# Reshaping a helical minibinder against a cupin

The starting design is a 67-residue, three-helix minibinder that sets its first helix and the following loop against a cupin from Alphaproteobacteria.

Target sequence: MKFKITRAKENKFESGLRGFFSYKNLGIEEATSGDFGANVIKAIEGKHANGEWHYHKLKFQMVFILKGSVEFEYKGEGTFTLNEGDVVYQPPEIHHREIKHSDDLELIEITSPAEFETISLSKNN

Starting binder: NLTPEQEKIVREARRAVLRLVYSRDAYEYLKELLAEMRANGITGELYEKVEEKYREFKAWVEAQERQ

This is the structural model for those sequences.
């Protein structure tokens, strides 16, 4: 692991999931050799990410809302709208889905490990 | 060596394999991604992983349309 500063002027969003979100890599995956990941994730205007229930195979996940809003449903907890400044800790493998988000949604996602599997849930799968 | 454009497609494809959740939009996206990968000569294990995801999502979409 090495000390790193990722400078805002030198770091740009890139299309990460075309038609849904763009990603700004904050340099944490490289600095920690994959132990931790950090990205700013921004919605692409006019697209929706209404997906099925799913979970992530990871040890830690935190989401901090920087701009706009997102509505998530969590199995066993309920449905919540997260707004600017809100933070959610998603326990390992918590089942959840996105109901909707604002066109201007921007959030920081921090994870351990940096790369992880996402498993979709479906009756027909 | 990959061109900068090819590197962007590779990063996008890796993210898709890891992060996509079942939806019709994700299914359509995977179809477009495979076509772009082919057009840019991106093949091998990563292409096979994206193709596997595409088939999985296609099967899910078809199952939804029957019900």
């Amino acid at each position: 692991m090495k000390f790193k500063i990722t400078r805002a002027k030198e770091n740009k969003f890139e299309s990460g999931l075309r038609g849904f979100f763009s990603y700004k890599n904050l340099g944490i995956e490289e600095a920690t050799s994959g132990d931790f990941g950090a990205n700013v994730i921004k919605a692409i205007e006019g697209k929706h990410a209404n997906g099925e229930w799913h979970y992530h195979k990871l040890k830690f996940q935190m989401v901090f809302i920087l701009k706009g809003s997102v509505e998530f449903e969590y199995k066993g907890e309920g449905t919540f709208t997260l707004n600017e400044g809100d933070v959610v800790y998603q326990p390992p493998e918590i089942h959840h889905r996105e109901i909707k988000h604002s066109d201007d949604l921007e959030l920081i996602e921090i994870t351990s490990p940096a790369e992880f599997e996402t498993i979709s849930l479906s009756k027909n799968n | 060596n990959l061109t900068p454009e090819q590197e962007k497609i590779v990063r996008e494809a890796r993210r898709a394999v890891l992060r996509l959740v079942y939806s019709r939009d994700a299914y359509e996206y995977l179809k477009e991604l495979l076509a772009e990968m082919r057009a840019n000569g991106i093949t091998g294990e990563l292409y096979e992983k994206v193709e596997e995801k595409y088939r999985e999502f296609k099967a899910w979409v078809e199952a939804q349309e029957r019900q």

All structures and binding outcomes here come from computation, not experiment.

On helix 1, Arg11 and Arg19 form salt bridges with target Glu14 and Glu109, respectively, while Leu18 lies against target Glu115 and Phe116. In the loop, Val21 meets target His54 and Tyr22 meets target Ser120. Helix 2 rests on target Leu17, Arg18 and Phe20, and Trp60 of helix 3 reaches target Glu52 and Ser122. Residues belong to the binder unless marked as the target's.

## 1. Position 18

Methionine in place of Leu18 is expected to enhance affinity, and this mutant becomes the current lead. Both residues touch target Glu115 and Phe116 and hydrogen-bond through the backbone to target Thr118, while Trp60 loses a hydrogen bond. The contacts don't explain the gain, though flexible methionine may fit more easily.

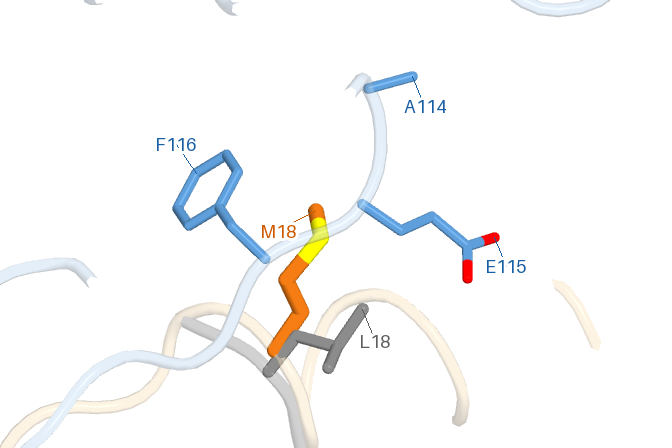
Methionine (orange) in place of Leu18 (gray), with target Glu115 and Phe116 (blue). The close-ups each come from a single predicted structure, whose polar contacts are dashed; a bond that most other predictions lack is treated as absent in the text.

## 2. Positions 19 and 25

With tyrosine in place of Arg19 and glutamate in place of Asp25, the mutant is predicted to bind better, and both changes carry forward. Tyr19 trades the salt bridge to target Glu109 for a hydrogen bond and lies against target Tyr23, Ile41 and Phe116, a plausible home for an aromatic ring. Glu25 only grazes the target. A backbone bond to target Thr118 shifts from Met18 to Val17.

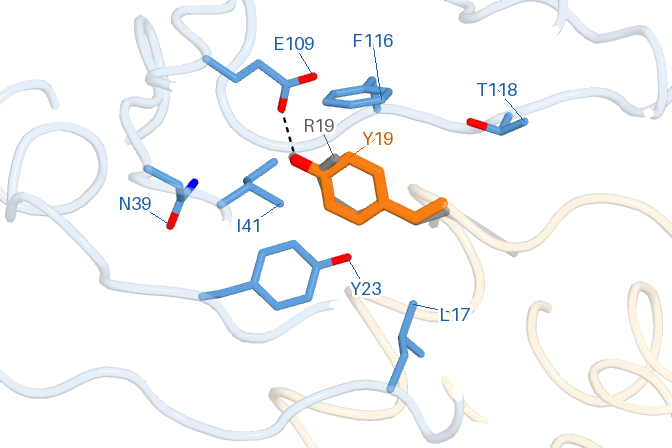
Tyrosine in place of Arg19, among target Tyr23, Ile41, Glu109 and Phe116.

## 3. Position 18

Phenylalanine in place of Met18 is expected to reduce affinity sharply, so methionine stays. The ring contacts target Phe116 and Glu117 but leaves target Glu115. Val17 loses its contacts and Arg14 its salt bridge to target Glu29, suggesting that rigid bulk displaces this part of the helix.

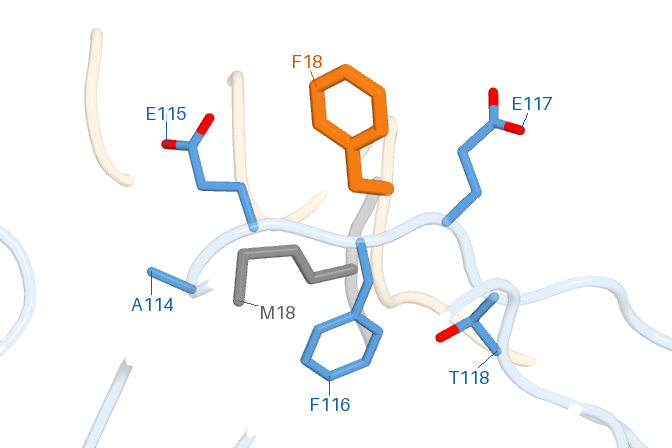
Phenylalanine in place of Met18, beside target Glu115, Phe116 and Glu117.

## 4. Positions 17, 52 and 64

Isoleucine in place of Val17, arginine in place of Glu52 and glutamate in place of Gln64 are together expected to enhance affinity, making this the current lead. Ile17 keeps valine's contacts with target Glu117 and Thr118, and the other two make no lasting contact. Extra nonpolar surface or altered charge might help, but the cause is unresolved.

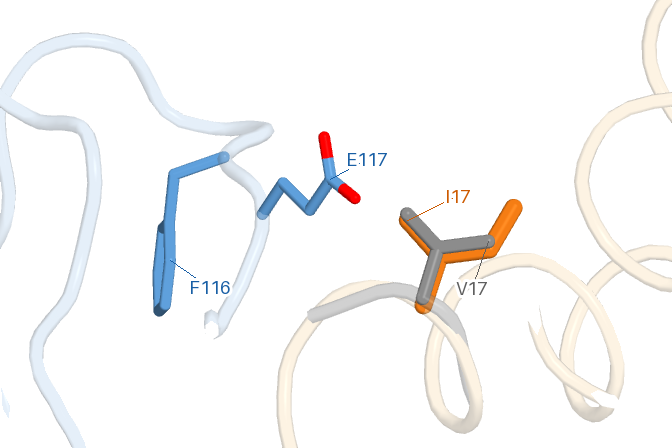
Isoleucine in place of Val17, near target Phe116 and Glu117.

## 5. Positions 15 and 22

The mutant with histidine in place of Arg15 and lysine in place of Tyr22 is predicted to bind worse. His15 gives up the salt bridge to target Glu14, Lys22 lacks the ring's contact with target Glu52, and Lys53 parts from target Glu117. New hydrogen bonds and salt bridges apparently fail to compensate.

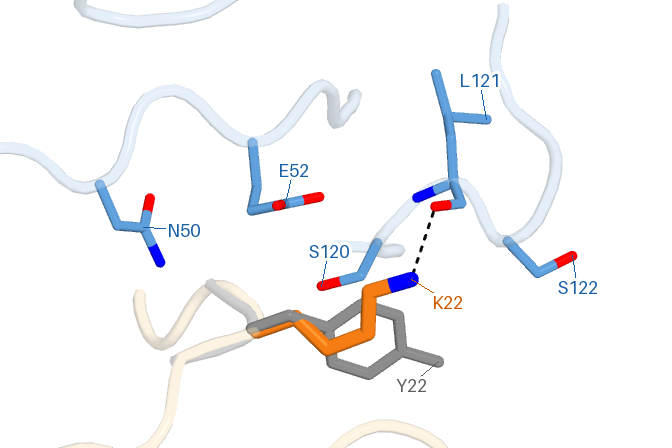
Lysine in place of Tyr22, with target Asn50, Glu52 and Ser120.

## 6. Positions 12 and 25

Threonine in place of Glu12 and tyrosine in place of Glu25 are expected to reduce affinity greatly. Both add contacts, with target Leu17 and Arg18 respectively, but Tyr22 stops resting against target Glu52 and Ser120. The binder may be shifting, or may miss two negative charges near an arginine-bearing loop.

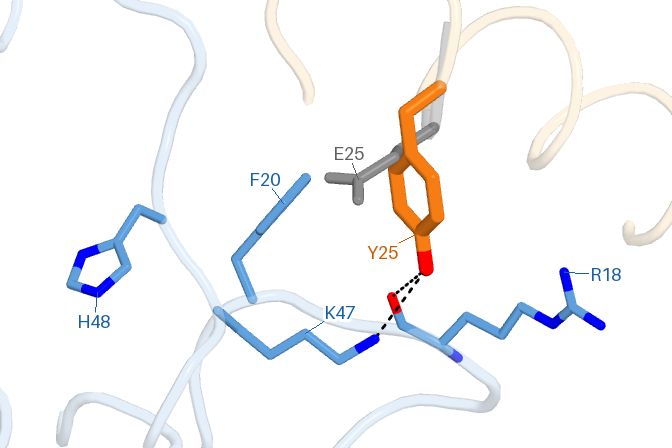
Tyrosine in place of Glu25, beside target Arg18 and Phe20.

## 7. Positions 14, 18 and 32

With glutamine in place of Arg14, valine in place of Met18 and alanine in place of Glu32, the design is predicted to bind far worse. Salt bridges from Arg14 to target Glu29 and Glu115 disappear, as does that from Glu32 to target Arg18. The shorter Val18 no longer reaches target Glu115. Any of these losses could matter.

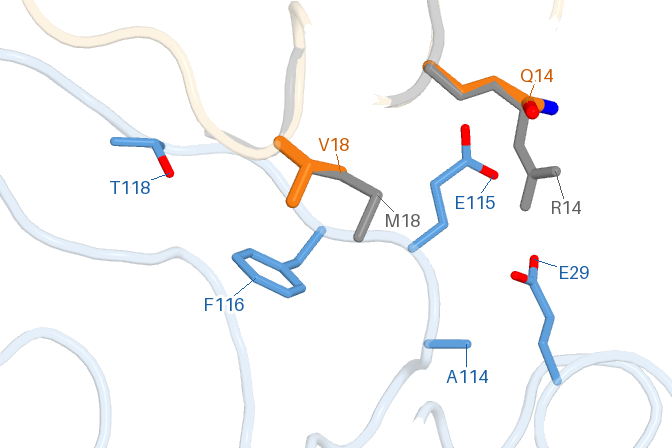
Valine in place of Met18 and glutamine in place of Arg14, with target Glu29, Glu115 and Phe116.

## 8. Positions 14, 21 and 53

Lysine in place of Arg14, tyrosine in place of Val21 and glutamate in place of Lys53 are expected to reduce affinity steeply. Lys14 holds target Glu115 but not target Glu29, and Tyr21 keeps valine's partners. Position 53 loses target Glu117 and Thr118, plausibly because a salt bridge has become a repulsion.

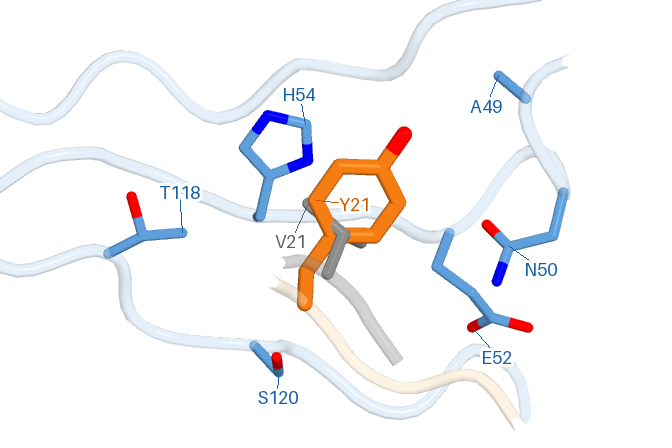
Tyrosine in place of Val21, near target Glu52 and His54.

## 9. Positions 20, 22 and 25

This mutant has glutamine in place of Leu20, serine in place of Tyr22 and phenylalanine in place of Glu25, and is predicted to bind much worse. Gln20 abandons target Phe20, although Phe25 spreads along that loop. Ser22 retains only the backbone bond to target Ser120, so lost side-chain packing is a likely cost.

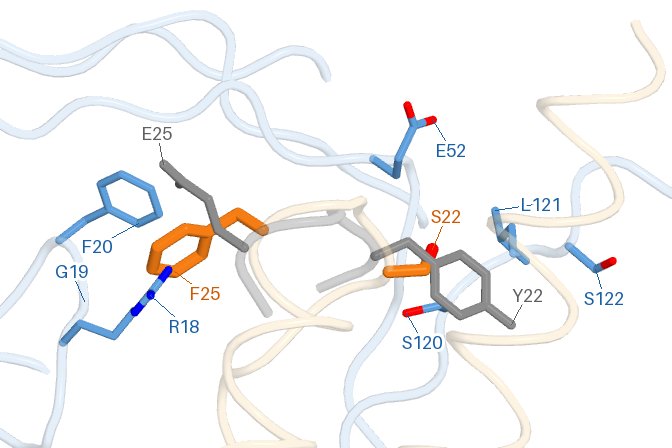
Serine in place of Tyr22 and phenylalanine in place of Glu25, with target Phe20, Glu52 and Ser120.

## 10. Position 15

Alanine in place of Arg15 leaves predicted affinity about the same, and the current lead stands. Contacts with target Glu14 and Tyr23 give way to one with target Leu17. The arginine's salt bridge seems dispensable, or is offset by the new packing.

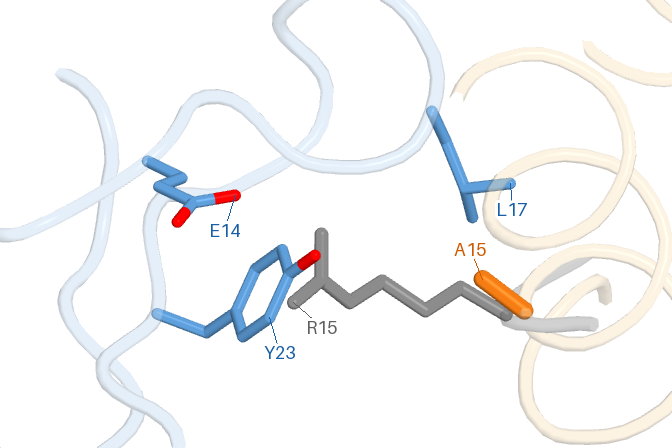
Alanine in place of Arg15, with target Glu14, Leu17 and Tyr23.

## 11. Positions 29 and 57

Phenylalanine in place of Tyr29, paired with methionine in place of Phe57, is expected to reduce affinity substantially. Phe29 still lies on target Leu17 and Arg18, and position 57 had little contact to lose, so local contacts explain little. Lys53 does release target Glu117, hinting at a shift in helix 3.

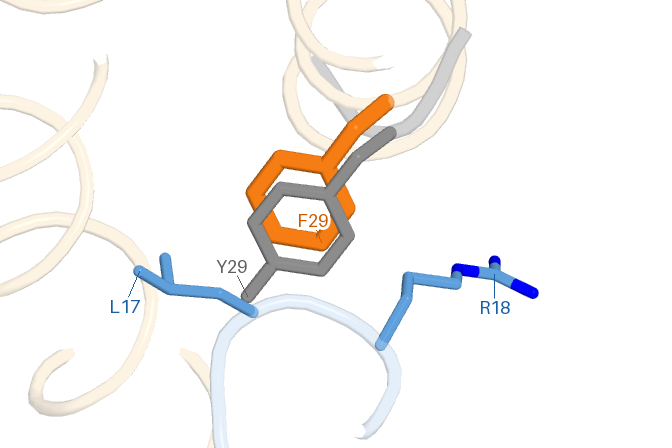
Phenylalanine in place of Tyr29, beside target Leu17 and Arg18.

## 12. Positions 12, 22 and 32

Aspartate in place of Glu12, arginine in place of Tyr22 and leucine in place of Glu32 give a mutant predicted to bind worse. Asp12 still touches target Gly16. Arg22 gains a salt bridge to target Glu52, but Trp60 leaves that residue and Leu32 cannot pair with target Arg18, apparently a poor exchange.

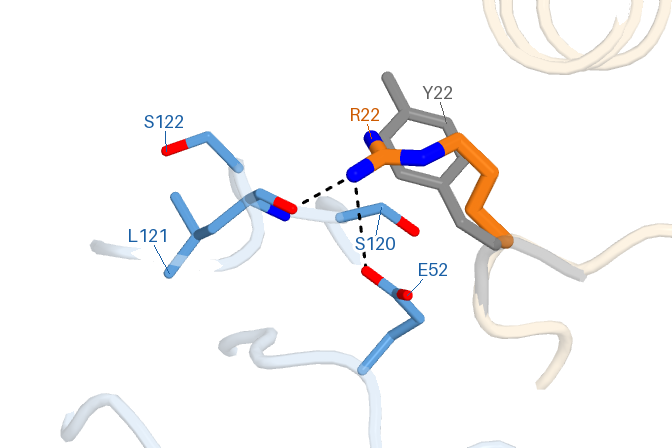
Arginine in place of Tyr22, with target Glu52, Ser120 and Leu121.

## 13. Positions 19 and 32

Aspartate in place of Tyr19 and glutamine in place of Glu32 are expected to reduce affinity. Asp19 keeps only target Tyr23, losing target Ile41, Glu109 and Phe116; a short acid probably suits this nonpolar and acidic site poorly. Gln32 holds target Arg18 by a hydrogen bond instead of a salt bridge.

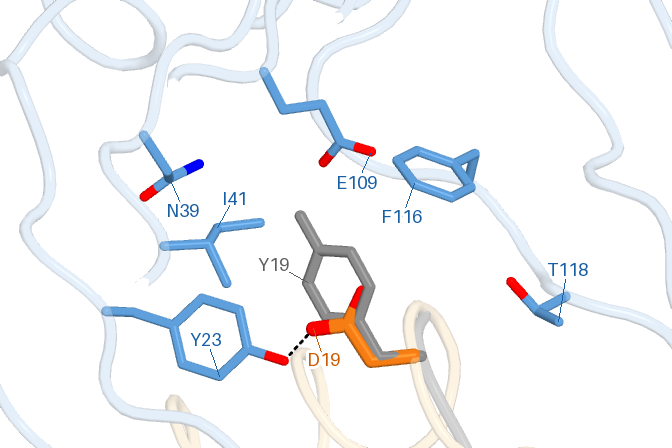
Aspartate in place of Tyr19, among target Tyr23, Ile41 and Glu109.

## 14. Positions 12, 14 and 22

With isoleucine in place of Glu12, lysine in place of Arg14 and isoleucine in place of Tyr22, predicted binding is essentially unchanged, and the changes are not kept. Ile22 preserves packing against target Glu52 and Ser120. Lys14 misses target Glu29, but Ile12 and helix 2 gain contacts with target Leu17, perhaps balancing the loss.

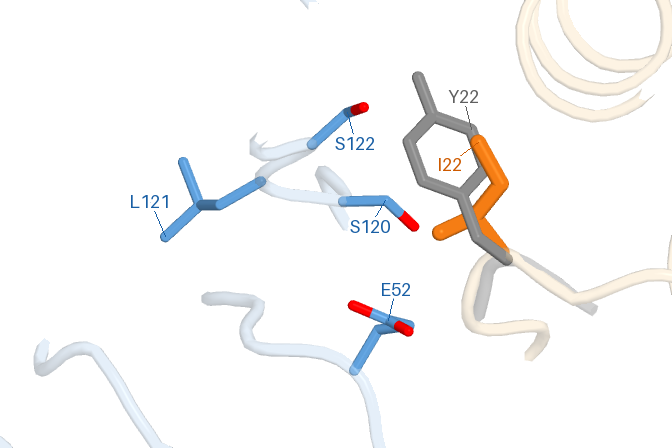
Isoleucine in place of Tyr22, near target Glu52 and Ser120.

## 15. Positions 17, 26 and 57

Valine in place of Ile17, aspartate in place of Ala26 and tryptophan in place of Phe57 are expected to reduce affinity severely. Val17 keeps the same partners, and Trp57 finds none. Asp26 takes over the salt bridge to target Arg18 from Glu32, while Glu25 leaves target Phe20, suggesting that helix 2 sits differently.

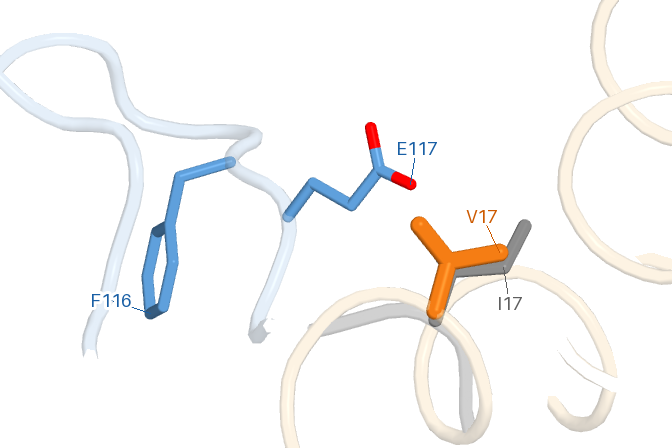
Valine in place of Ile17, beside target Phe116 and Glu117.

## 16. Positions 23 and 53

Given glutamate in place of Ser23 and histidine in place of Lys53, the design is predicted to bind worse. Glu23 adds contact with target Phe20. His53 manages just a hydrogen bond to target Glu117, whereas the longer, charged lysine forms a salt bridge and also reaches the backbone of target Thr118.

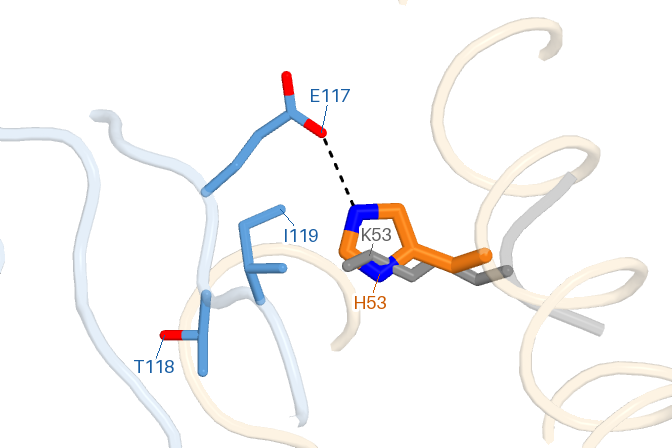
Histidine in place of Lys53, with target Glu117 and Thr118.

## 17. Positions 17, 26 and 57

Glutamate in place of Ile17, isoleucine in place of Ala26 and valine in place of Phe57 are expected to reduce affinity greatly. The mutant cannot be placed reliably on the target, so its contacts are unknown. Repulsion between Glu17 and target Glu117, which isoleucine touches, is one possibility.

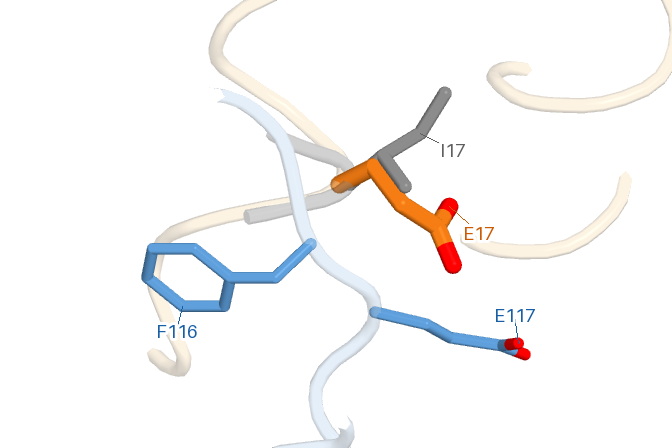
Glutamate in place of Ile17, with target Phe116 and Glu117.

## 18. Positions 12 and 25

With proline in place of Glu12 and leucine in place of Glu25, the mutant is predicted to bind far worse. The glutamates touch target Gly16 and Phe20, but the new complex is too uncertain to interpret. Proline, lacking a backbone amide hydrogen, may disrupt helix 1.

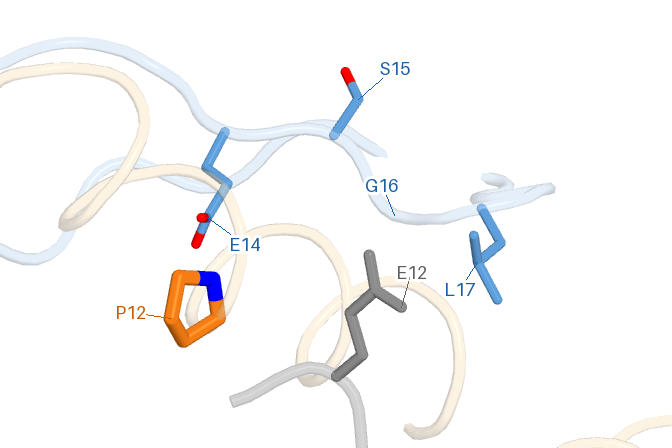
Proline in place of Glu12, overlaid on the current lead's pose near target Glu14 and Gly16.

## What this target wants

The best design is mutant 4, predicted to bind far better than the start. It carries Ile17, Met18, Tyr19, Glu25, Arg52 and Glu64.

Final binder: NLTPEQEKIVREARRAIMYLVYSREAYEYLKELLAEMRANGITGELYEKVERKYREFKAWVEAEERQ

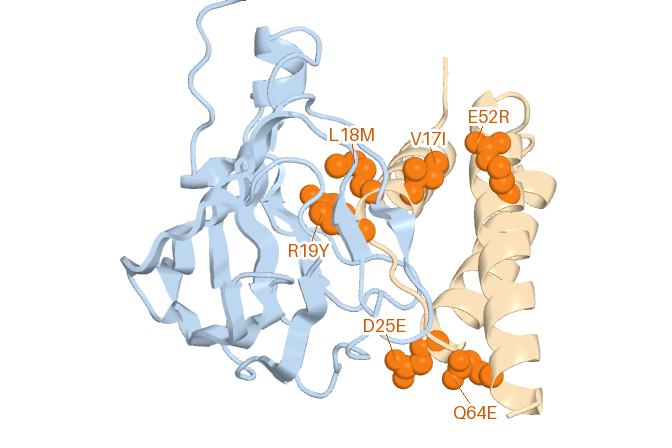
The final complex, with the target pale blue, the binder pale orange and side chains that differ from the start as orange spheres.

The predictions favor an interface centered on the end of helix 1: an aliphatic residue at 17 bonded through its backbone to target Thr118, flexible methionine at 18, and tyrosine at 19, offering a ring to target Ile41 and Phe116 and a hydrogen bond to target Glu109. In the loop they lean toward leucine at 20, valine at 21, and tyrosine or perhaps isoleucine at 22.

Around this center they favor complementary charges: positive at 14 and 53 for target Glu115 and Glu117, and negative at 32 for target Arg18. Arg15 appears replaceable.

They argue against phenylalanine at 18 and, less certainly because those changes come in groups, against acids at 17, 19 or 53, small or basic residues at 22, large hydrophobic residues at 25, proline within helix 1, and disturbing Ala26 or Phe57.